The site on large ribosomal subunit protein bL21 poses a mixed chemical problem. Its strands and adjoining loops carry aliphatic and aromatic side chains alongside lysines and a glutamate, so a binder has to cover nonpolar surface without leaving charges or backbone groups buried and unpaired. The binder here is a nanobody (VHH).

Target sequence: MSYAVIVTGGKQYKVAPGEYLKIEKLEIATGESVTFDRVLLVANGDDVNIGAPVVAGATVVAEVISQGRHDKVRIIKFRRRKHHMKRMGHRQWYTEIKITGIQA

Starting nanobody: QVQLQESGGGLVQAGGSLRLSCTTSGFTSDDFILSWFRQAPGEEREFVGAIMTESGSTYYADSVKGRFTISRDNAKNTFYLQMNSLKTEDTAVYYCAALDLSPESGSKEPLKQYWGQGTQVTVSS

Backbone model:
């Protein structure tokens, strides 16, 4: 089975074609393709290539499925009575993608 | 919980050798990339080399190929960076790191990466 490890949004993800994942928000419209060129490794069965630091010429292609926000952590209660304190940083935007291929 | 600690840094003359150790604990699988990085003052952290724990395969930056060797001793939970033919350009703080590959692909969580505290290597001419 083939998989890759990509870097996006400062985080590393293990991905394979056909899989869905939510990543740090990208400014790309739903239905558009995205190509990740920061690929730390590519595995084809037992044959693994690790980049130093990236695998030269390797890419992972994906389709943007949706843009959304993570569910709010249950911060109880408190509704801040001051506007400048309201809900700072508790919900983050994400981009959901479907991995369409690993090109190495 | 995965923890890493480097040791073995020090002062060495150019052309000399030094072996760094990274003691590991808290590994729950044998599916990690164990890596060495280095950072000279005022520069960004640079990849030095890595070993895949599952296969034992090793990988090195071009600047150190043929001079540096990575190995493991599982009985001691330690992996090593053997540095030979040292140059003044190798002067840096060296860090060990681990990237946990054990989650299956398609996990909703990003992979976890762990870092040691660093050990200073100084190569004098």
């Amino acid at each position: 089975m083939s998989y890759a490890v990509i870097v996006t949004g400062g985080k590393q993800y293990k991905v394979a074609p056909g899989e869905y994942l939510k990543i740090e928000k990208l400014e790309i419209a739903t239905g558009e393709s995205v190509t990740f060129d920061r690929v730390l490794l590519v595995a084809n069965g037992d044959d693994v290539n690790i980049g130093a630091p990236v695998v030269a010429g390797a890419t992972v292609v994906a389709e943007v499925i949706s843009q959304g926000r993570h569910d709010k952590v249950r911060i109880i209660k408190f509704r801040r009575r001051k506007h400048h304190m309201k809900r700072m940083g508790h919900r983050q935007w994400y981009t959901e993608i479907k991995i369409t291929g690993i090109q190495a | 919980q995965v923890q890493l600690q480097e040791s073995g840094g020090g002062l060495v003359q150019a052309g000399g050798s030094l072996r760094l150790s990274c003691t590991t604990s808290g590994f729950t699988s044998d599916d990690f990339i164990l890596s060495w990085f280095r950072q000279a003052p005022g520069e960004e952290r640079e990849f030095v080399g890595a070993i895949m724990t599952e296969s034992g395969s090793t990988y090195y930056a071009d600047s150190v190929k043929g001079r540096f060797t990575i190995s493991r001793d599982n009985a001691k939970n330690t992996f090593y960076l053997q540095m030979n033919s040292l140059k003044t350009e190798d002067t840096a703080v060296y860090y060990c790191a681990a990237l946990d590959l054990s989650p299956e692909s398609g996990s909703k969580e990003p992979l976890k990466q762990y870092w040691g505290q660093g050990t200073q290597v100084t190569v004098s001419s």

Numbering runs sequentially along each chain and follows no antibody scheme. At the start, CDR3 lies against target V5, the stretch from K11 to V15, and E19, while CDR1, CDR2 and framework residue F47 cover target L41, V48, I50 and A52. Every substitution is made in the nanobody and judged against the baseline, the best design so far. All structures and effects come from computational prediction, and none has been confirmed by experiment.

## Trial 1: L111F

L111F, in CDR3, has a strongly negative predicted effect. The leucine sits against target V5, Q12, Y13 and K14 and shares a backbone hydrogen bond with Q12. With phenylalanine, the calculation finds no reliable binding arrangement, perhaps because the rigid ring cannot fit while the backbones stay paired.

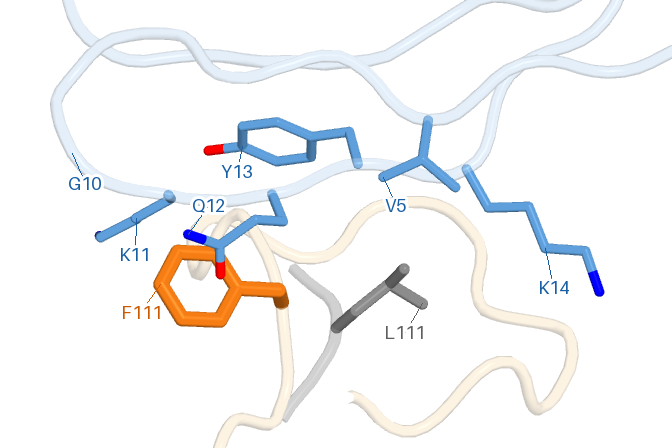
L111F is overlaid on the baseline pose, with the old side chain gray, the new one orange, and target V5 and G10 through K14 blue. Dashes in these pictures mark polar contacts in a single prediction; the text counts only contacts that most of the models share.

## Trial 2: P110E

With P110E, one position earlier, computed binding goes down sharply. Proline rests on target K11 and Y13, whereas the glutamate variant cannot be placed with confidence. An acid might seem to suit the nearby lysine, but proline's compact ring and restrained backbone probably matter more.

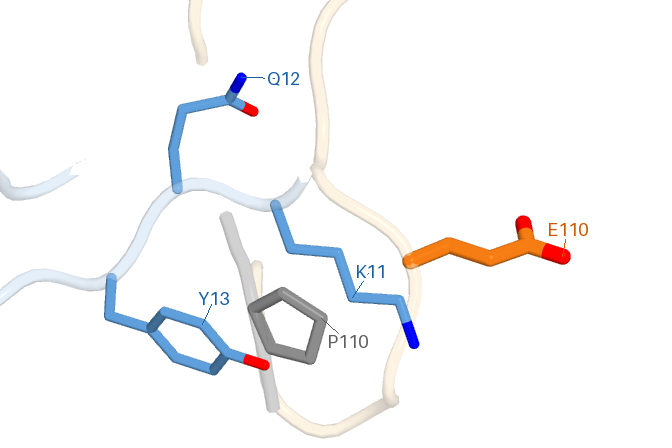
P110E is overlaid on the baseline pose beside target K11, Q12 and Y13.

## Trial 3: K108D

The CDR3 charge reversal K108D is expected to enhance affinity greatly. The lysine has no stable partner, while aspartate lies against target K22 and hydrogen-bonds to its backbone. Replacing a positive charge with a negative one beside that lysine plausibly helps too. D108 joins the baseline.

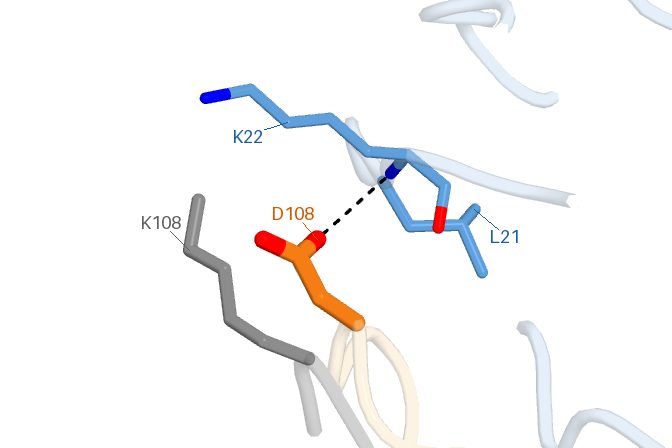
K108D appears beside target L21 and K22.

## Trial 4: S107F and P110A

The CDR3 pair S107F and P110A is strongly disfavored by the calculation. S107 only grazes target Y13, K14 and L21, while phenylalanine reaches target H70 in a shifted pose. Alanine keeps proline's partners, target K11 and Y13. Contacts form with target V48 and L21, but target K14 loses its hydrogen bonds to binder L101 and P103 and its packing with S105. Either substitution could be responsible.

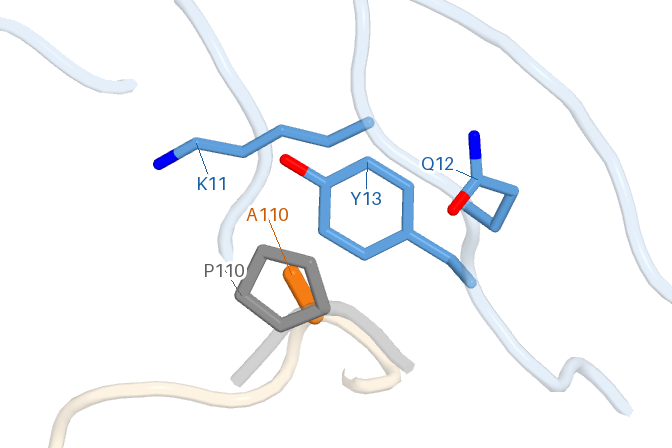
P110A is shown with target K11, Q12 and Y13.

## Trial 5: D108K and E109N

Together, D108K and E109N are predicted to be very harmful. The restored lysine gives up target K22 and merely brushes L21, while position 109 stays marginally in touch with target Y13. Binder P103 and S105 also lose contacts with target K14. Trial 3 suggests that the reversal at 108 could explain much of the loss.

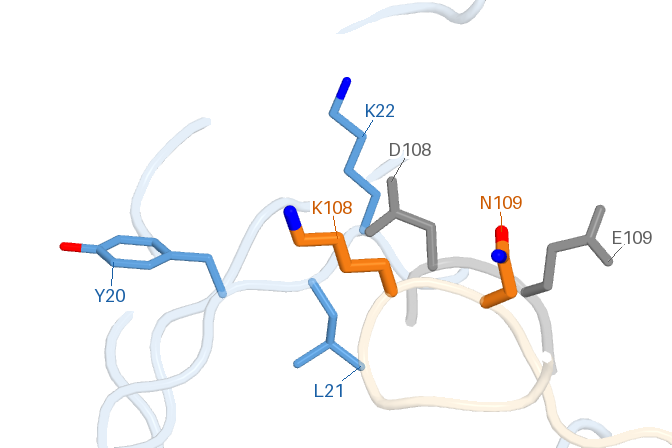
D108K and E109N are drawn with target Y20, L21 and K22.

## Trial 6: M52L and G106S

Combining M52L in CDR2 with G106S in CDR3 is expected to reduce affinity. Methionine covers target V48 and I50, but leucine reaches only V48. Serine keeps glycine's backbone bond to target K14, hydrogen-bonds to target E19 and the A16 backbone, and packs against E19. The added contacts bring no net gain, and the two effects cannot be separated.

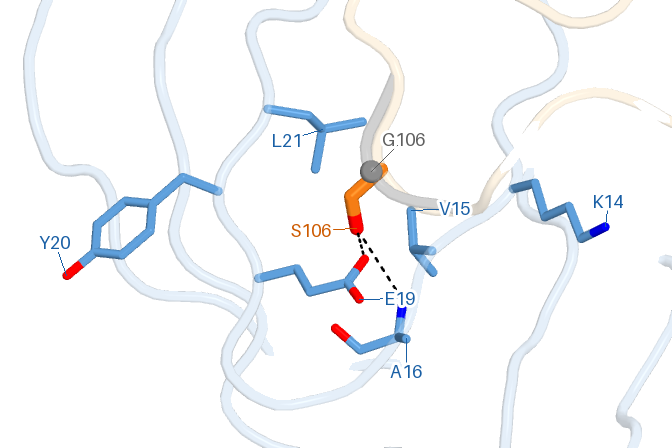
G106S is shown among target K14, V15, A16 and E19.

## Trial 7: I33P and L101D

For I33P in CDR1 with L101D in CDR3, the predicted effect is strongly negative. In the baseline, I33 leans on target L41 and the L101 backbone hydrogen-bonds to target K14. The variant yields no dependable complex. Proline may distort CDR1, or aspartate may sit poorly near nonpolar surface.

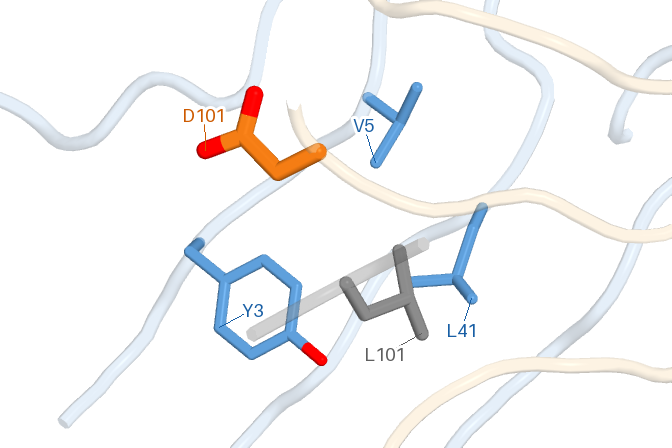
L101D is overlaid on the baseline pose near target Y3, V5 and L41.

## Trial 8: E109Q

E109Q, an acid-to-amide change in CDR3, sends computed binding far down. Glutamate only skims target Y13 and glutamine has no consistent contact, so the contacts do not explain a loss this large. The negative charge may attract the target's lysines from a distance or help shape the loop.

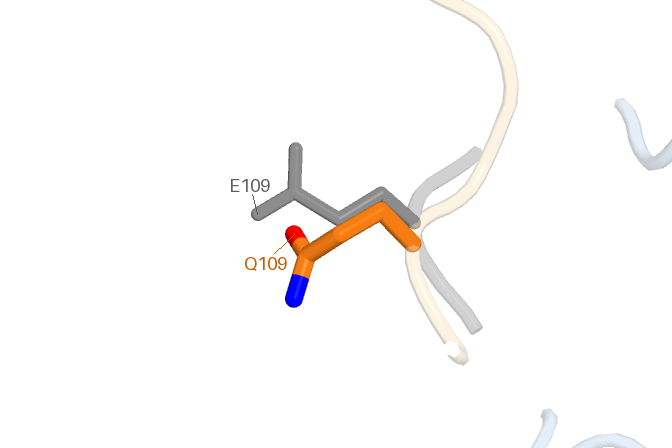
E109Q is shown with no target residue near enough to draw.

## Trial 9: L101P

The calculation strongly disfavors L101P. Leucine's backbone hydrogen-bonds to target K14, and with proline the nanobody's placement becomes uncertain. Proline removes an amide hydrogen and restricts backbone angles, which may keep CDR3 from taking its bound shape.

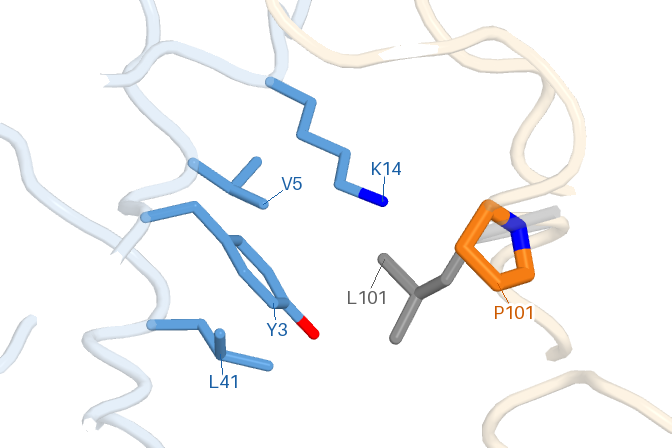
L101P appears with target Y3, V5, K14 and L41.

## Trial 10: M52L and E54R

The CDR2 pair M52L and E54R is predicted to be helpful, and both enter the baseline. Leucine again keeps target V48 and drops I50, and neither residue at 54 holds a lasting contact, so the contacts leave the gain unexplained. M52L occurs in both a favored and a disfavored pair, which hints that its companions make the difference, but none of the three is tested alone.

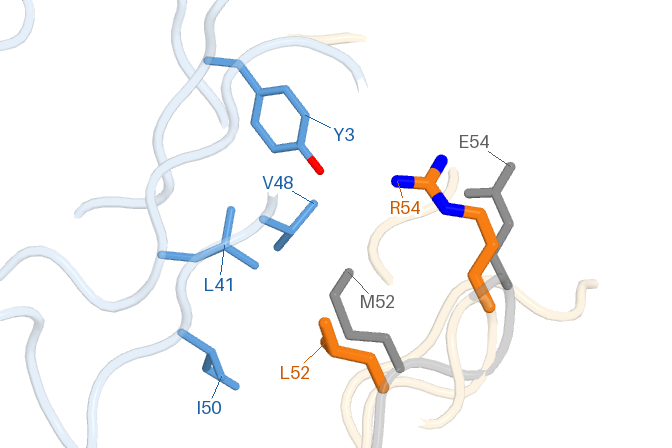
M52L and E54R are drawn with target Y3, L41, V48 and I50.

## Trial 11: S107D

S107D, in CDR3, is expected to reduce affinity. Serine and aspartate make the same glancing contacts with target Y13, K14 and L21, so no clear cause emerges. Extra negative charge does not appear to help everywhere in this loop.

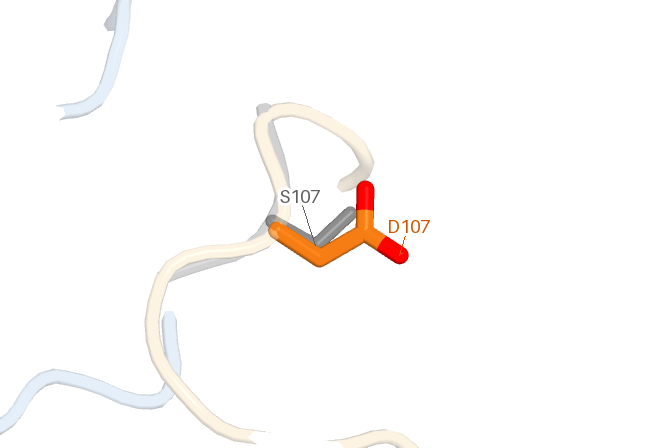
S107D is shown with no target residue within drawing range.

## Trial 12: L101H

L101H is predicted to be very harmful. Histidine retains the backbone hydrogen bond to target K14 and adds packing on target Y3 and K14. Elsewhere, binder I33 loses target I50, binder F47 trades target P53 for I50, and binder Y59 exchanges its hydrogen bond to target V48 for packing. Accommodating the ring may unsettle the neighboring hydrophobic patch.

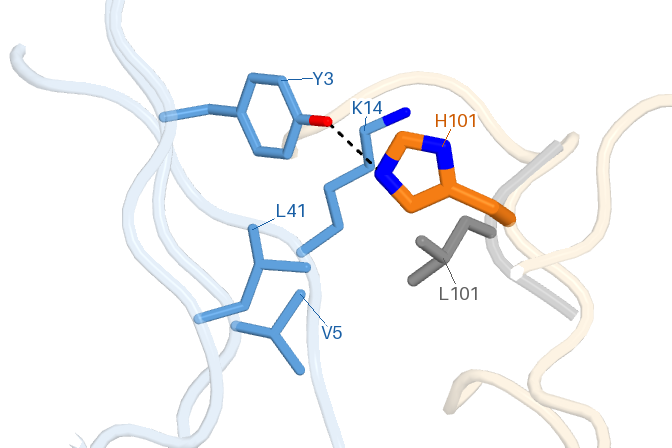
L101H appears beside target Y3, V5, K14 and L41.

## Trial 13: E104K

With E104K in CDR3, computed binding stays about level, and the baseline keeps glutamate. Either side chain makes only faint contact with target K14. Unlike position 109, this one seems indifferent to charge.

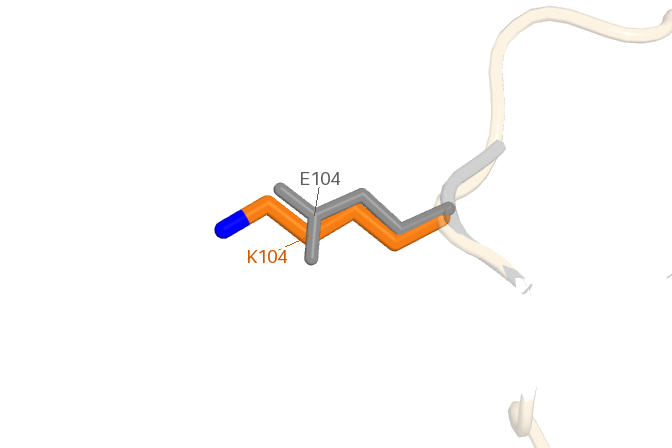
E104K is shown without target residues, as none lies close enough.

## Trial 14: P110F

The predicted effect of P110F is negative. Phenylalanine covers target K11 and Y13 as proline does, and binder L111 gains packing on Y13 relative to the current baseline. Since these contacts survive, the cost may lie in losing proline's hold on the loop's shape.

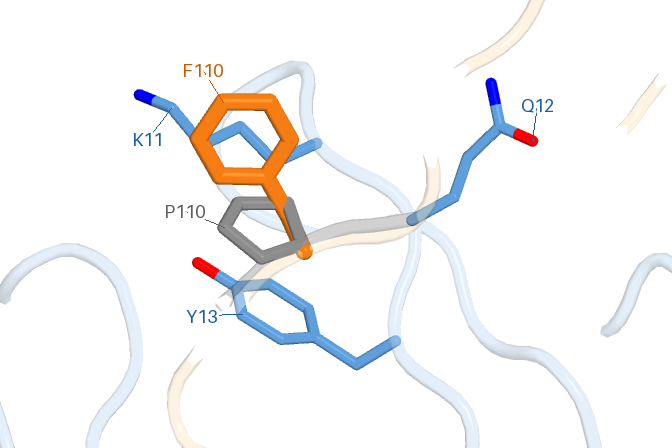
P110F is drawn against target K11, Q12 and Y13.

## Trial 15: G106Y

G106Y is expected to reduce affinity severely. Glycine's backbone hydrogen-bonds to target E19 and to the backbone of target K14. Tyrosine loses both bonds and scarcely reaches E19, probably because its bulk prevents the loop from approaching closely.

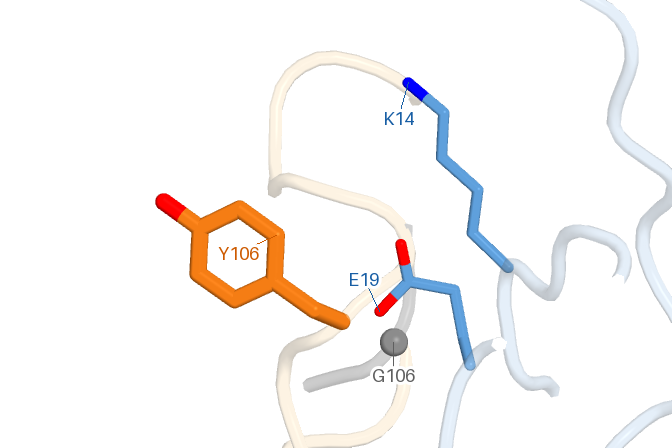
G106Y is shown with target K14 and E19.

## Trial 16: Y59N

With Y59N in CDR2, computed binding goes up, and N59 is carried forward. Tyrosine hydrogen-bonds to the backbone of target V48 and rests on I50. Asparagine bonds to the I50 backbone instead and fits against target I50, G51 and A52, although binder I33 loses touch with I50. The shorter polar side chain seems better matched to the point where this strand becomes a loop.

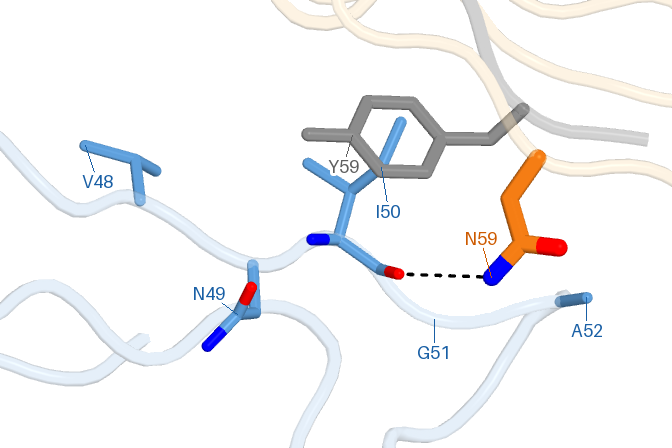
Y59N appears alongside target V48, N49, I50, G51 and A52.

## Trial 17: Q113A

Q113A, in CDR3, is predicted to be harmless but brings no clear gain, so glutamine stays. Both residues lie at the fringe of target Q12, suggesting that this side chain contributes little.

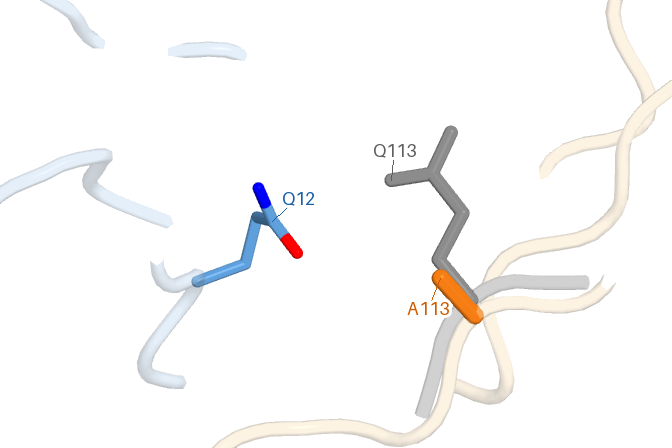
Q113A is shown near target Q12.

## The resulting design

The best design overall carries M52L, E54R, Y59N and K108D. Its computed binding is far better than that of the start, and its interface is predicted with confidence.

Final nanobody: QVQLQESGGGLVQAGGSLRLSCTTSGFTSDDFILSWFRQAPGEEREFVGAILTRSGSTNYADSVKGRFTISRDNAKNTFYLQMNSLKTEDTAVYYCAALDLSPESGSDEPLKQYWGQGTQVTVSS

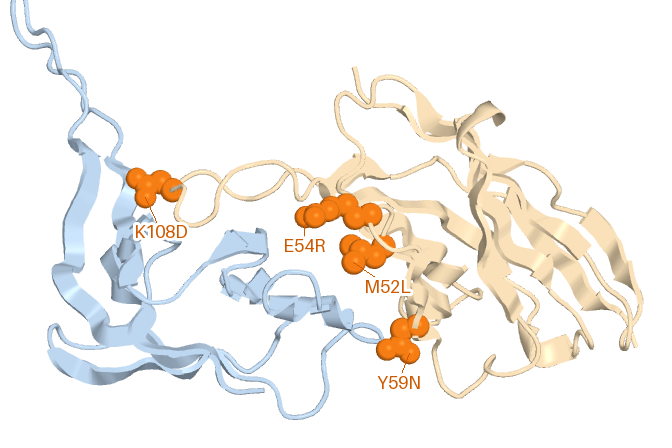
The final complex shows the target in pale blue and the nanobody in pale orange, with the side chains from M52L, E54R, Y59N and K108D as orange spheres.

## What the predictions favor

The predictions favor a CDR3 that lies close enough to bond through its own backbone, with L101, P103 and G106 engaging target K14 and L111 pairing with target Q12. Binder S105 adds a hydrogen bond to target E19. Among the residues tried, this arrangement does best with leucine at 101 and 111, glycine at 106, serine at 107 and proline at 110. Acidic side chains are preferred at 108, beside target K22, and at 109, where the reason is unclear.

On the target patch formed by L41, V48 and I50 through P53, the calculation favors a design with nonpolar side chains at binder positions 33, 47 and 52, and a short amide at 59 that reaches the target backbone. Binder L52 and R54 are supported only as a pair, while positions 104 and 113 each tolerate the one change tried.

The changes to avoid are rings at binder positions 101, 106 and 111, replacement of P110, an acid at 107, and loss of the acid at 108 or 109. Added contacts are not expected to help when they come at the expense of backbone hydrogen bonding.